One glutamate stands out on the helical face of RsbW, a serine-protein kinase from Mycobacteriales, because it puts a negative charge right beside a patch of leucines. The starting design, a 91-residue minibinder, laid its second helix across this site, with its first strand alongside. Every structure and every change in binding described here was computed, and none was measured.

Target sequence: MATLFGGDDSRTDSSISTAGARMEELLFTDEPADADRASELRRELGDWLNELGVDPDRAYDVVLATYEAIANSVEHAYRDHTDRGTLDIRVLCGAQGRIDVKVTDRGDWATRNSDPNRGRGVPLMRALADTAAVTSDQNGTTVHMIWDAIGTS

Starting binder: QINIIYYSTFGGFELEISIDEEYLSLILKYGDNELKFSLFPKNIDSKKEEILDKIEIFFSENRVDPDIGDLAIARVETFFRVAEKALRKSQ

Predicted complex (target, then binder):
């Protein structure tokens, strides 16, 4: 039985077919940047990767790196005592275990309150993912991470 | 070579972790209470469960929100994972 799991309004699970290539998508939109939701998102991502049969070591790295990106937004929301930001998370799982993750933050605090010694998970993400890029501007921060398909290395 | 210094303040505690080829150092503070570890990265496998258990006890004793504590624990797990992967490359 194929079931799309939309357990709440913020989550969408879908299958995407483009040019004969099937990709699975997990999407969370307008998630609050707080610690209890972050814990739920970590669990849901891990369960989703497991259901897709992703290699456990790869899934562990994906979950840890994604959670680190989420934690940066949670930490900055606490530090600034401003309105709580929101997060979008998009995960694509493609052929042979290729995984693409984008975490987009809509708060205005990422660039103004940067401390070189605080809230910096970019080296960790770069150590866990094959590619990791962080882009920040006044509209928000996007973290983009890629795990290459197995067999390309 | 990994030289990662991480410093975080949220949920009422401070967490500082550094990892390099020589040692992993972890300092966790909450109010007047402090927990410190130093170990060589090659000892991570034998020590990590003990360290994570002590961190959980530390959070429980200080009544840290479990969701906040989980974020901090995951960061420590990430540093352990990164250090383990770095050791495998050097072998």
């Amino acid at each position: 039985m194929a079931t799309l799991f939309g357990g709440d309004d913020s989550r969408t699970d879908s299958s995407i077919s483009t040019a004969g290539a099937r990709m699975e998508e997990l999407l969370f939109t307008d998630e609050p940047a707080d610690a209890d939701r972050a814990s739920e998102l970590r669990r849901e991502l891990g369960d989703w990767l497991n259901e897709l049969g992703v290699d456990p070591d790869r899934a562990y790295d994906v979950v840890l790196a994604t959670y680190e990106a989420i934690a940066n937004s949670v930490e900055h929301a606490y530090r600034d005592h401003t309105d709580r930001g929101t997060l979008d998370i998009r995960v694509l799982c493609g052929a042979q275990g290729r995984i693409d993750v984008k975490v987009t933050d809509r708060g205005d605090w990422a660039t103004r309150n940067s401390d070189p010694n605080r809230g910096r998970g970019v080296p960790l993400m770069r150590a866990l993912a094959d590619t990791a890029a962080v882009t920040s501007d006044q509209n928000g921060t996007t973290v983009h991470m890629i795990w290459d398909a197995i067999g390309t290395s | 070579q990994i030289n990662i210094i991480y410093y975080s303040t949220f949920g009422g505690f401070e967490l500082e972790i550094s990892i390099d080829e020589e040692y992993l150092s972890l300092i966790l503070k909450y109010g007047d209470n402090e927990l410190k570890f130093s170990l060589f990265p090659k000892n991570i496998d034998s020590k990590k469960e003990e360290i994570l258990d002590k961190i959980e006890i530390f959070f429980s004793e200080n009544r840290v929100d479990p969701d906040i504590g989980d974020l901090a624990i995951a960061r420590v797990e990430t540093f352990f994972r990164v250090a383990e992967k770095a050791l495998r490359k050097s072998q």

Each candidate was made from, and compared with, the best design so far, called the baseline.

## Candidate 1: strand and helix

Thr9Asn, Phe10Leu, Arg75Ala and Phe79Met came together. The binder's Thr9 only grazed the target, while Phe10 lay against target Glu75 and Tyr78, Arg75 formed salt bridges with target Glu68 and Glu75, and Phe79 touched target Leu124.

The predicted effect was much weaker binding, and no reliable pose emerged. Losing the salt bridges may have mattered, though any of the changes could have contributed.

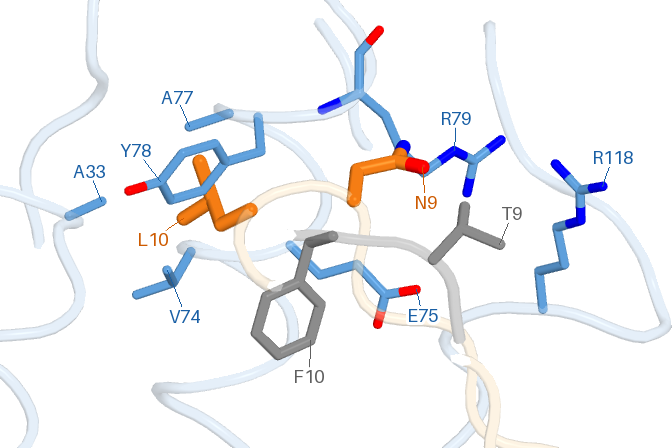
Phe10Leu and Thr9Asn laid onto the earlier pose near target Glu75 and Tyr78, with old side chains gray, new ones orange and target residues blue. Each close-up shows one of several predicted models, with close polar atoms joined by dashes; the text goes by what most predictions agree on, which may be fewer bonds.

## Candidate 2: position 9

Thr9Glu alone changed the strand residue that brushed target Glu75 and Arg79. It seemed to do essentially nothing to predicted binding, and the baseline stayed. The glutamate scarcely reached target Glu75, suggesting a peripheral position.

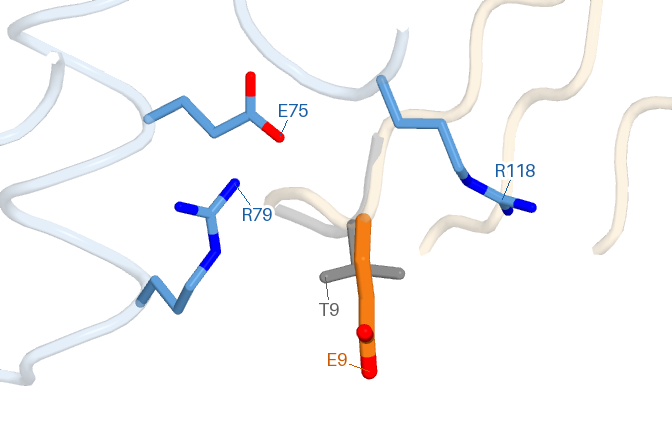
Thr9Glu near target Glu75, Arg79 and Arg118.

## Candidate 3: position 78

Thr78Ile replaced a small polar residue in the second helix that rested on target Leu124 and Leu128. Predicted affinity turned out higher, and this became the baseline.

Isoleucine kept both contacts and also reached target Leu64 and Glu68. Trading a hydroxyl for more hydrocarbon probably filled the leucine patch better.

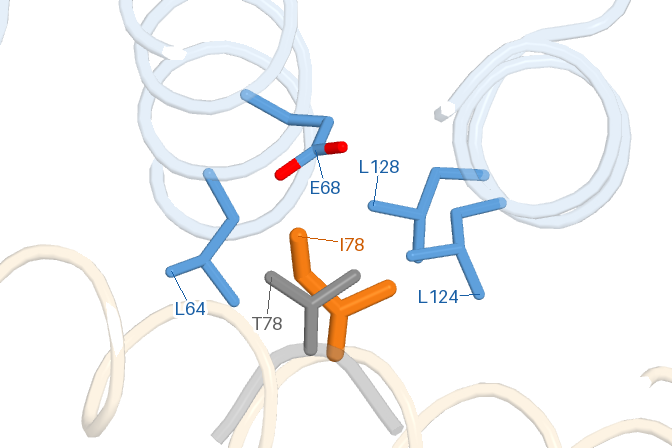
Thr78Ile among target Leu64, Glu68, Leu124 and Leu128.

## Candidate 4: a loop and the mid-helix

Gly31Glu, in a loop away from the interface, accompanied Ala74Met and Arg75Lys. The binder's Ala74 had touched target Tyr67, and Arg75 had bridged target Glu68 and Glu75.

The modelled complex showed impaired binding. Methionine added contact with target Arg42 and lysine kept both bridges, but binder Glu77 lost its salt bridge to that arginine. That loss, or removing a flexible loop glycine, might have been the cost.

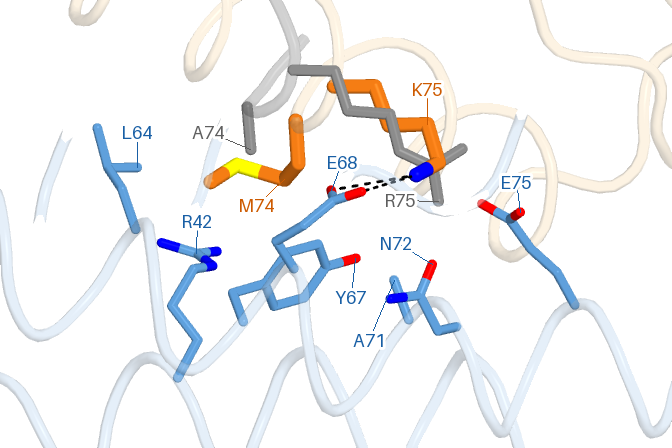
Arg75Lys and Ala74Met near target Arg42, Tyr67, Glu68 and Glu75.

## Candidate 5: four similar side chains

Next came Ile4Val, Tyr6Phe, Asp67Glu and Lys85Arg. On the binder's strand, Ile4 grazed target Leu124, and Tyr6 lay against that leucine and Arg120. Binder Asp67 touched target Ala35 and Asp36 and hydrogen-bonded to Ser39, while Lys85 paired with target Asp61.

The computed effect was weaker binding. Arginine kept the salt bridge and added backbone hydrogen bonds, but both strand residues lost steady contact and the bond to target Ser39 disappeared. Those losses may have outweighed the gain.

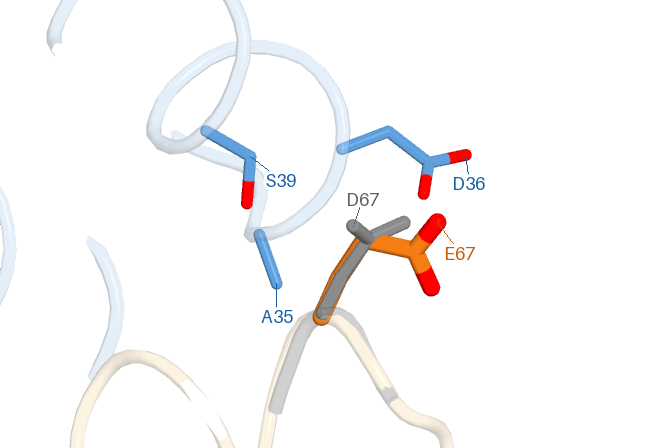
Asp67Glu beside target Ala35, Asp36 and Ser39.

## Candidate 6: both ends of the helix

Glu14Asp, outside the interface, joined Asp67Gln and Lys85Phe. The binder's Asp67 had sat near the like charge of target Asp36, and Lys85 had paired with target Asp61.

These changes seemed to hurt predicted binding badly. Glutamine removed the repulsion but also the bond to target Ser39, and phenylalanine made little contact. The lost salt bridge was a plausible cause.

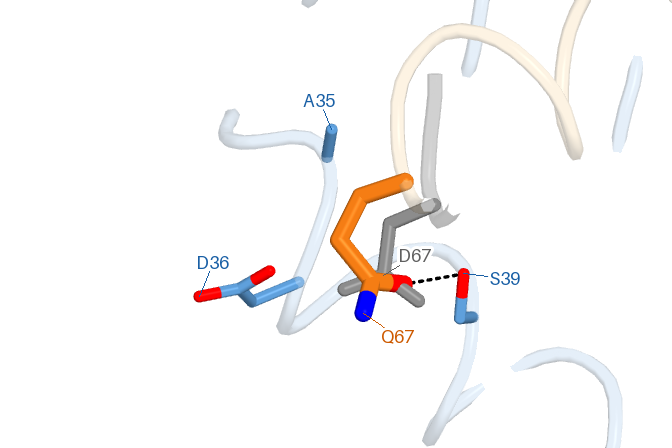
Asp67Gln beside target Ala35, Asp36 and Ser39.

## Candidate 7: aromatic and charged residues

This candidate combined Tyr7Ile, Phe10Gln, Arg75Ser and Glu77Ser. Binder Tyr7 had skimmed the target loop around Gly119, and Phe10 had touched target Val74 and Glu75. Binder Arg75 bridged the two target glutamates, and Glu77 paired with target Arg42.

Predicted affinity turned out far lower, with no dependable pose. As in Candidate 1, both Phe10 and the positive charge at binder position 75 were gone, so their roles could not be separated.

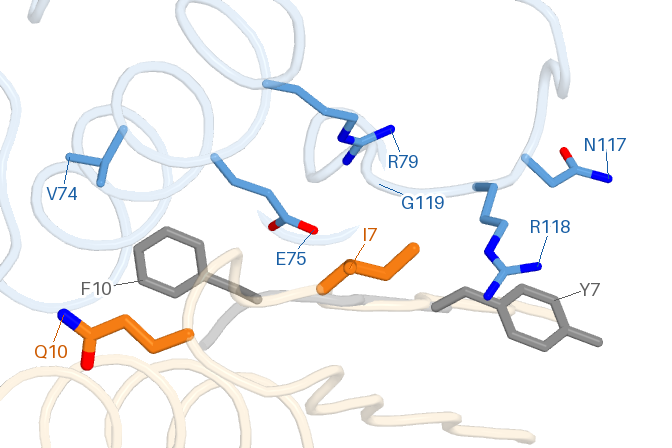
Phe10Gln and Tyr7Ile laid onto the earlier pose near target Val74, Glu75 and Gly119.

## Candidate 8: along the helix

Asp70His, Leu71Tyr and Val82Thr came next. The binder's Asp70 had only marginal contacts, Leu71 rested on target Tyr67 and Ala71, and Val82 touched target Ala127.

The modelled complex showed severely impaired binding. Histidine stayed marginal, tyrosine lost contact with target Tyr67, and threonine still touched Ala127. The large ring may have fitted poorly, and the threonine's hydroxyl may have been ill suited to nonpolar surroundings.

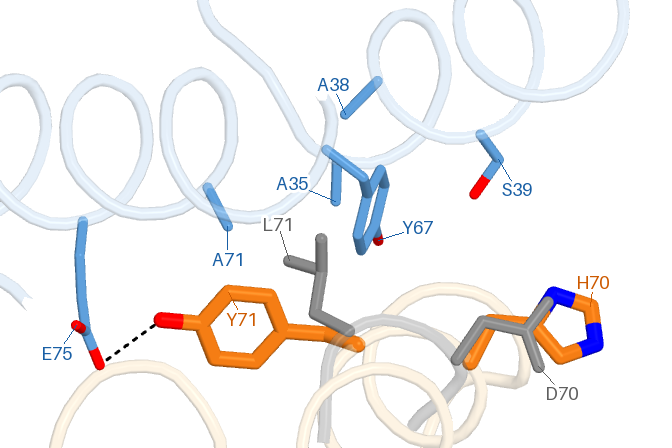
Leu71Tyr and Asp70His near target Ser39, Tyr67 and Ala71.

## Candidate 9: the early helix

Ser18Thr, away from the target, came with Asp67Asn and Leu71His. Binder Asp67 had adjoined target Ala35, Asp36 and Ser39, and Leu71 had touched target Tyr67 and Ala71.

The predicted effect was weaker binding. Asparagine removed a repulsion and histidine hydrogen-bonded to target Tyr67, but the bond to target Ser39 vanished and binder Glu77 lost its hold on target Tyr60 and Leu64. The contacts offered no clear explanation.

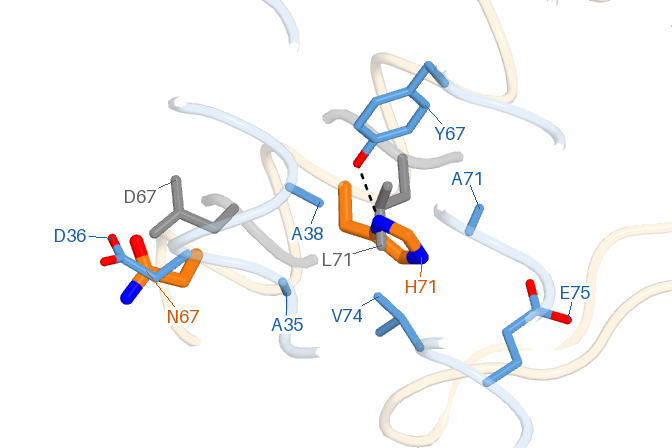
Leu71His and Asp67Asn near target Asp36, Tyr67 and Ala71.

## Candidate 10: position 24

Leu24Ile changed a residue in the binder's third strand with no lasting target contact. It seemed to leave predicted binding about the same, and the baseline held. Isoleucine made no contact either, and the fold presumably tolerated it.

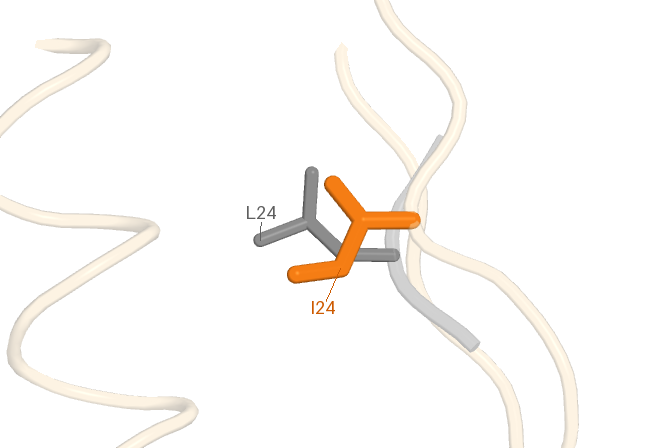
Leu24Ile, with no target residue close enough to be drawn.

## Candidate 11: positions 65, 74, 75 and 77

Ala74Met and Arg75Lys returned, now with Asp65Pro and Glu77Ile. Binder Asp65 lay in a loop clear of the target, Ala74 touched target Tyr67, and Arg75 bridged target Glu68 and Glu75. Binder Glu77 engaged target Arg42, Tyr60 and Leu64.

Predicted affinity turned out higher, and all four changes entered the baseline. Methionine again reached target Arg42, lysine kept both bridges, and isoleucine made only faint contact. Binder Asp67 moved from target Asp36 to a hydrogen bond with Tyr78.

Relieving that repulsion may have helped, as may proline stiffening the loop. The contrast with Candidate 4 suggested that the shared pair depended on its company.

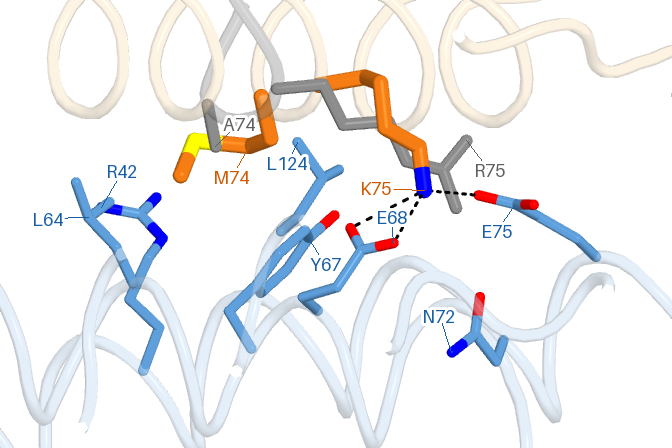
Arg75Lys and Ala74Met near target Arg42, Tyr67, Glu68 and Glu75.

## Candidate 12: positions 67, 71 and 81

The changes were Asp67Glu, Leu71Ile and Arg81Phe. Binder Asp67 had bonded to target Tyr78, and Leu71 had touched target Ala35, Val74 and Tyr78. Binder Arg81 had formed salt bridges with target Asp57 and Asp61 while lying against Tyr60, Leu64 and Leu128.

The modelled complex showed greatly impaired binding. Phenylalanine preserved the packing but could not pair with the aspartates, and the other two residues lost target Tyr78. Nonpolar contact apparently could not replace those interactions.

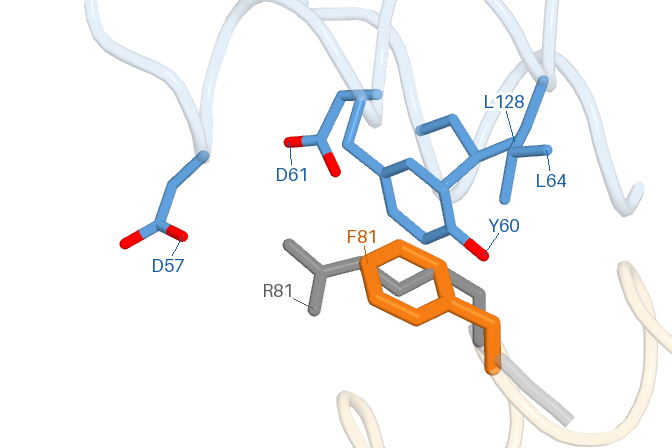
Arg81Phe among target Asp57, Tyr60, Asp61, Leu64 and Leu128.

## Candidate 13: positions 71, 79, 81 and 85

Leu71Met and Phe79Tyr accompanied Arg81Glu and Lys85Met. Binder Leu71 had touched target Ala35, Val74 and Tyr78, and Phe79 target Leu124. Binder Arg81 and Lys85 had both paired with target Asp61.

The computed effect was much weaker binding, and the pose could not be trusted. Removing two positive charges and adding a negative one beside the target's aspartates was the likeliest cause.

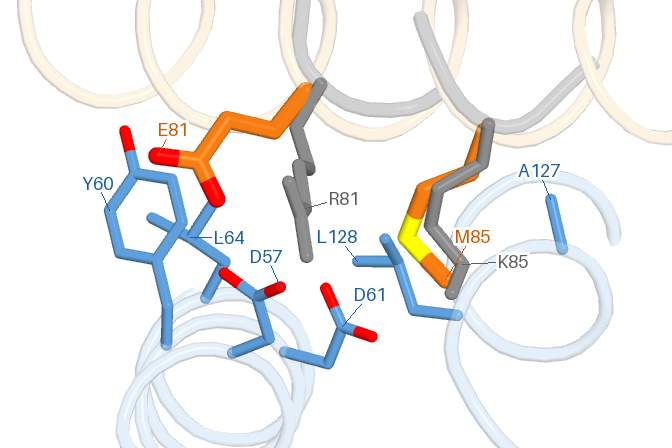
Arg81Glu and Lys85Met laid onto the earlier pose near target Asp57 and Asp61.

## Candidate 14: around the leucine patch

Ile4Phe, Tyr6Val, Phe10Leu and Ile78Val came together. Binder Ile4 had grazed target Leu124, Tyr6 had rested on it, and Phe10 had touched target Glu75. Binder Ile78 contacted target Leu64, Glu68 and Leu124.

The set seemed to hurt predicted binding. The new phenylalanine reached target Pro123 and Leu124, and positions 6 and 10 kept their partners, but valine at 78 lost target Glu68. Three smaller side chains probably left a looser fit.

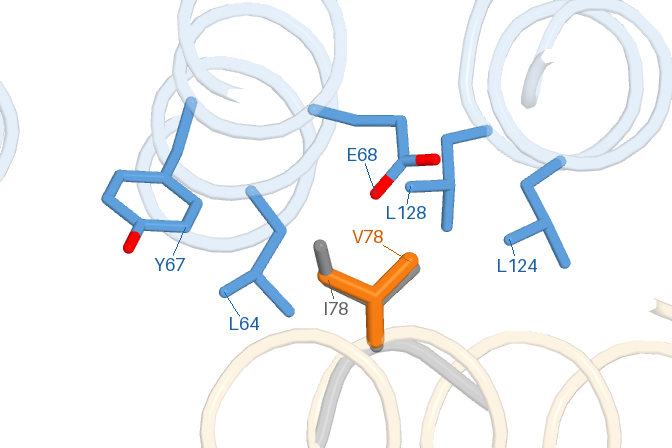
Ile78Val among target Leu64, Glu68 and Leu124.

## Candidate 15: the later helix

This candidate carried Lys75Met, Arg81Leu, Val82Leu and Arg88Lys. Binder Lys75 had bridged the target's glutamates and Arg81 its aspartates. Binder Val82 touched target Ala127 and Leu128, and Arg88 only skimmed target Asp57.

Predicted affinity turned out lower. The pose shifted, with methionine on target Ala71, both leucines on target Leu64, and the new lysine hardly engaged. The missing salt bridges had probably helped hold the helix in register.

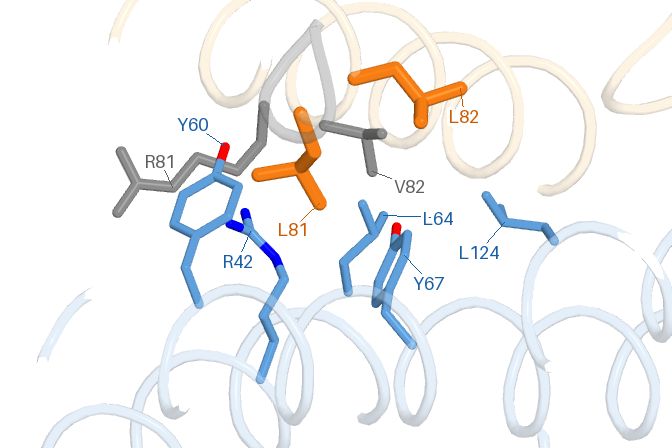
Arg81Leu and Val82Leu near target Tyr60 and Leu64, with the old binder laid onto the new pose.

## Candidate 16: position 81

Arg81Glu alone reversed the charge of the residue that paired with target Asp57 and Asp61. The modelled complex showed sharply impaired binding.

Glutamate hydrogen-bonded to target Tyr60 and touched Leu64, but the salt bridges were gone and the pose moved. This single change was the clearest evidence that the acidic patch favored a positive partner.

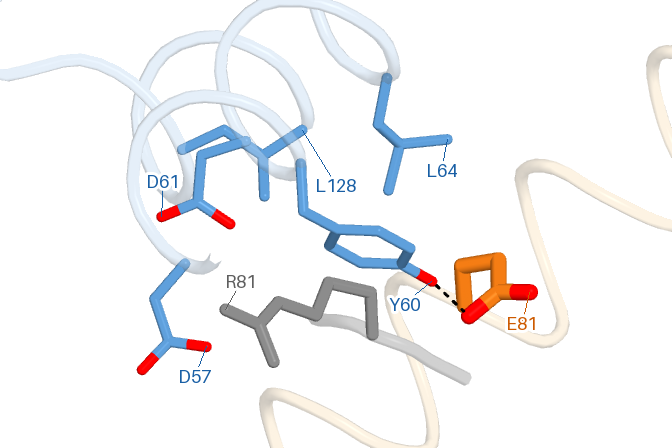
Arg81Glu near target Asp57, Tyr60, Asp61 and Leu64.

## Candidate 17: positions 44, 67 and 71

Asp67Asn and Leu71His reappeared with Ile44Leu, a first-helix change outside the interface. Binder Asp67 now bonded to target Tyr78, while Leu71 touched target Ala35, Val74 and Tyr78.

The predicted effect was stronger binding, and this became the baseline. Asparagine hydrogen-bonded to target Asp36, histidine to target Tyr67 and Glu75, and binder Phe10 gained target Ala35 and Val74.

The bonds to target Asp36 and Glu75 had been absent in Candidate 9. The intervening changes may have positioned the pair better, though Ile44Leu could also have contributed.

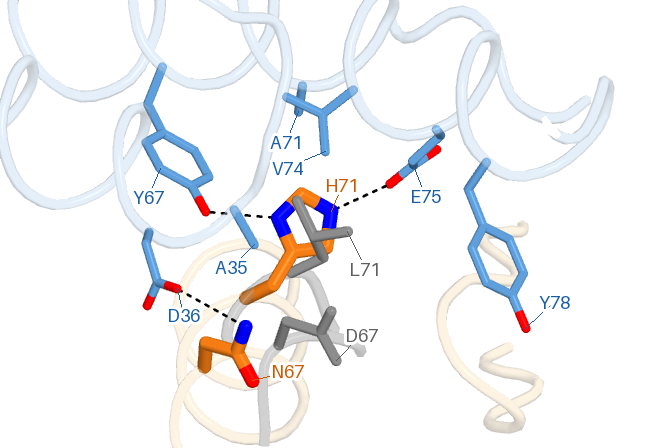
Leu71His and Asp67Asn near target Asp36, Tyr67 and Glu75.

## Candidate 18: position 9 again

Thr9Glu was repeated, with the threonine still just brushing target Glu75. It seemed to make no real difference to predicted binding and was not kept. Glutamate only grazed target Glu75 and Arg79, probably too loosely to matter.

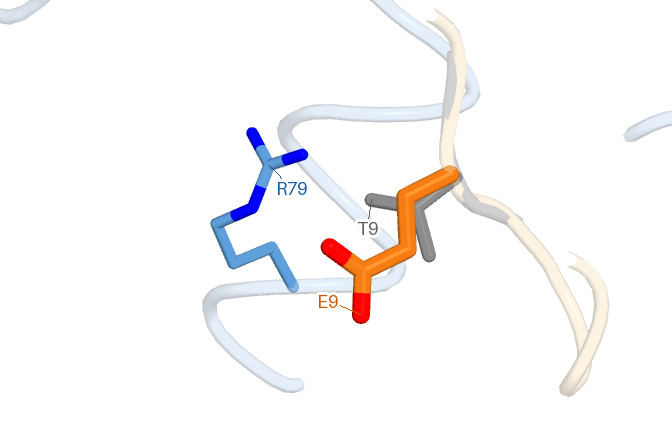
Thr9Glu near target Arg79.

## The resulting design

Candidate 17 was the best overall, with a confidently modelled interface and far better predicted binding than the start. It carried Ile44Leu, Asp65Pro, Asp67Asn, Leu71His, Ala74Met, Arg75Lys, Glu77Ile and Thr78Ile.

Final binder: QINIIYYSTFGGFELEISIDEEYLSLILKYGDNELKFSLFPKNLDSKKEEILDKIEIFFSENRVPPNIGDHAIMKVIIFFRVAEKALRKSQ

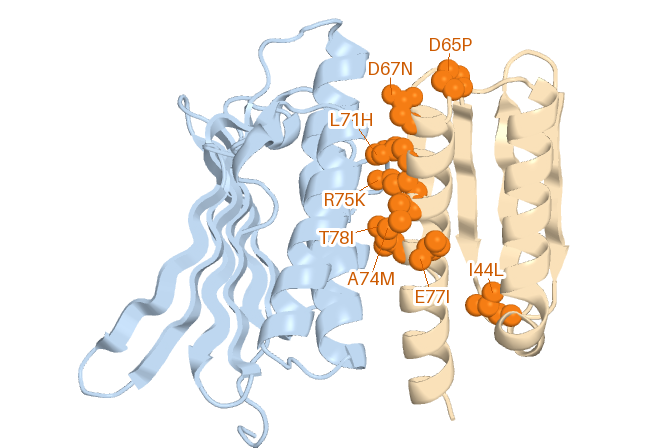
The whole final complex, with the target pale blue, the binder pale orange and side chains that differ from the start as orange spheres.

## What the target wants

The predictions favored a nonpolar center flanked by positive charges. Single changes supported isoleucine over threonine at binder position 78, against the target's leucines, and arginine over glutamate at 81, beside target Asp61. Grouped changes suggested keeping a positive charge at 85 for the same aspartate, and lysine or arginine at 75 for target Glu68 and Glu75.

Around that center, the best model placed Met74 against target Arg42 and Tyr67, and Val82 against target Ala127 and its neighboring leucines. Binder Asn67 and His71 supplied hydrogen bonds, though their value depended on context. The strand contributed aromatic contacts through Tyr6 and Phe10, while positions 9 and 24 tolerated the changes tried.

Above all, the predictions argued against an acid at binder position 81. With less certainty, they also disfavored trading the helix's positive charges for neutral side chains, or shrinking the residues that covered the leucine patch.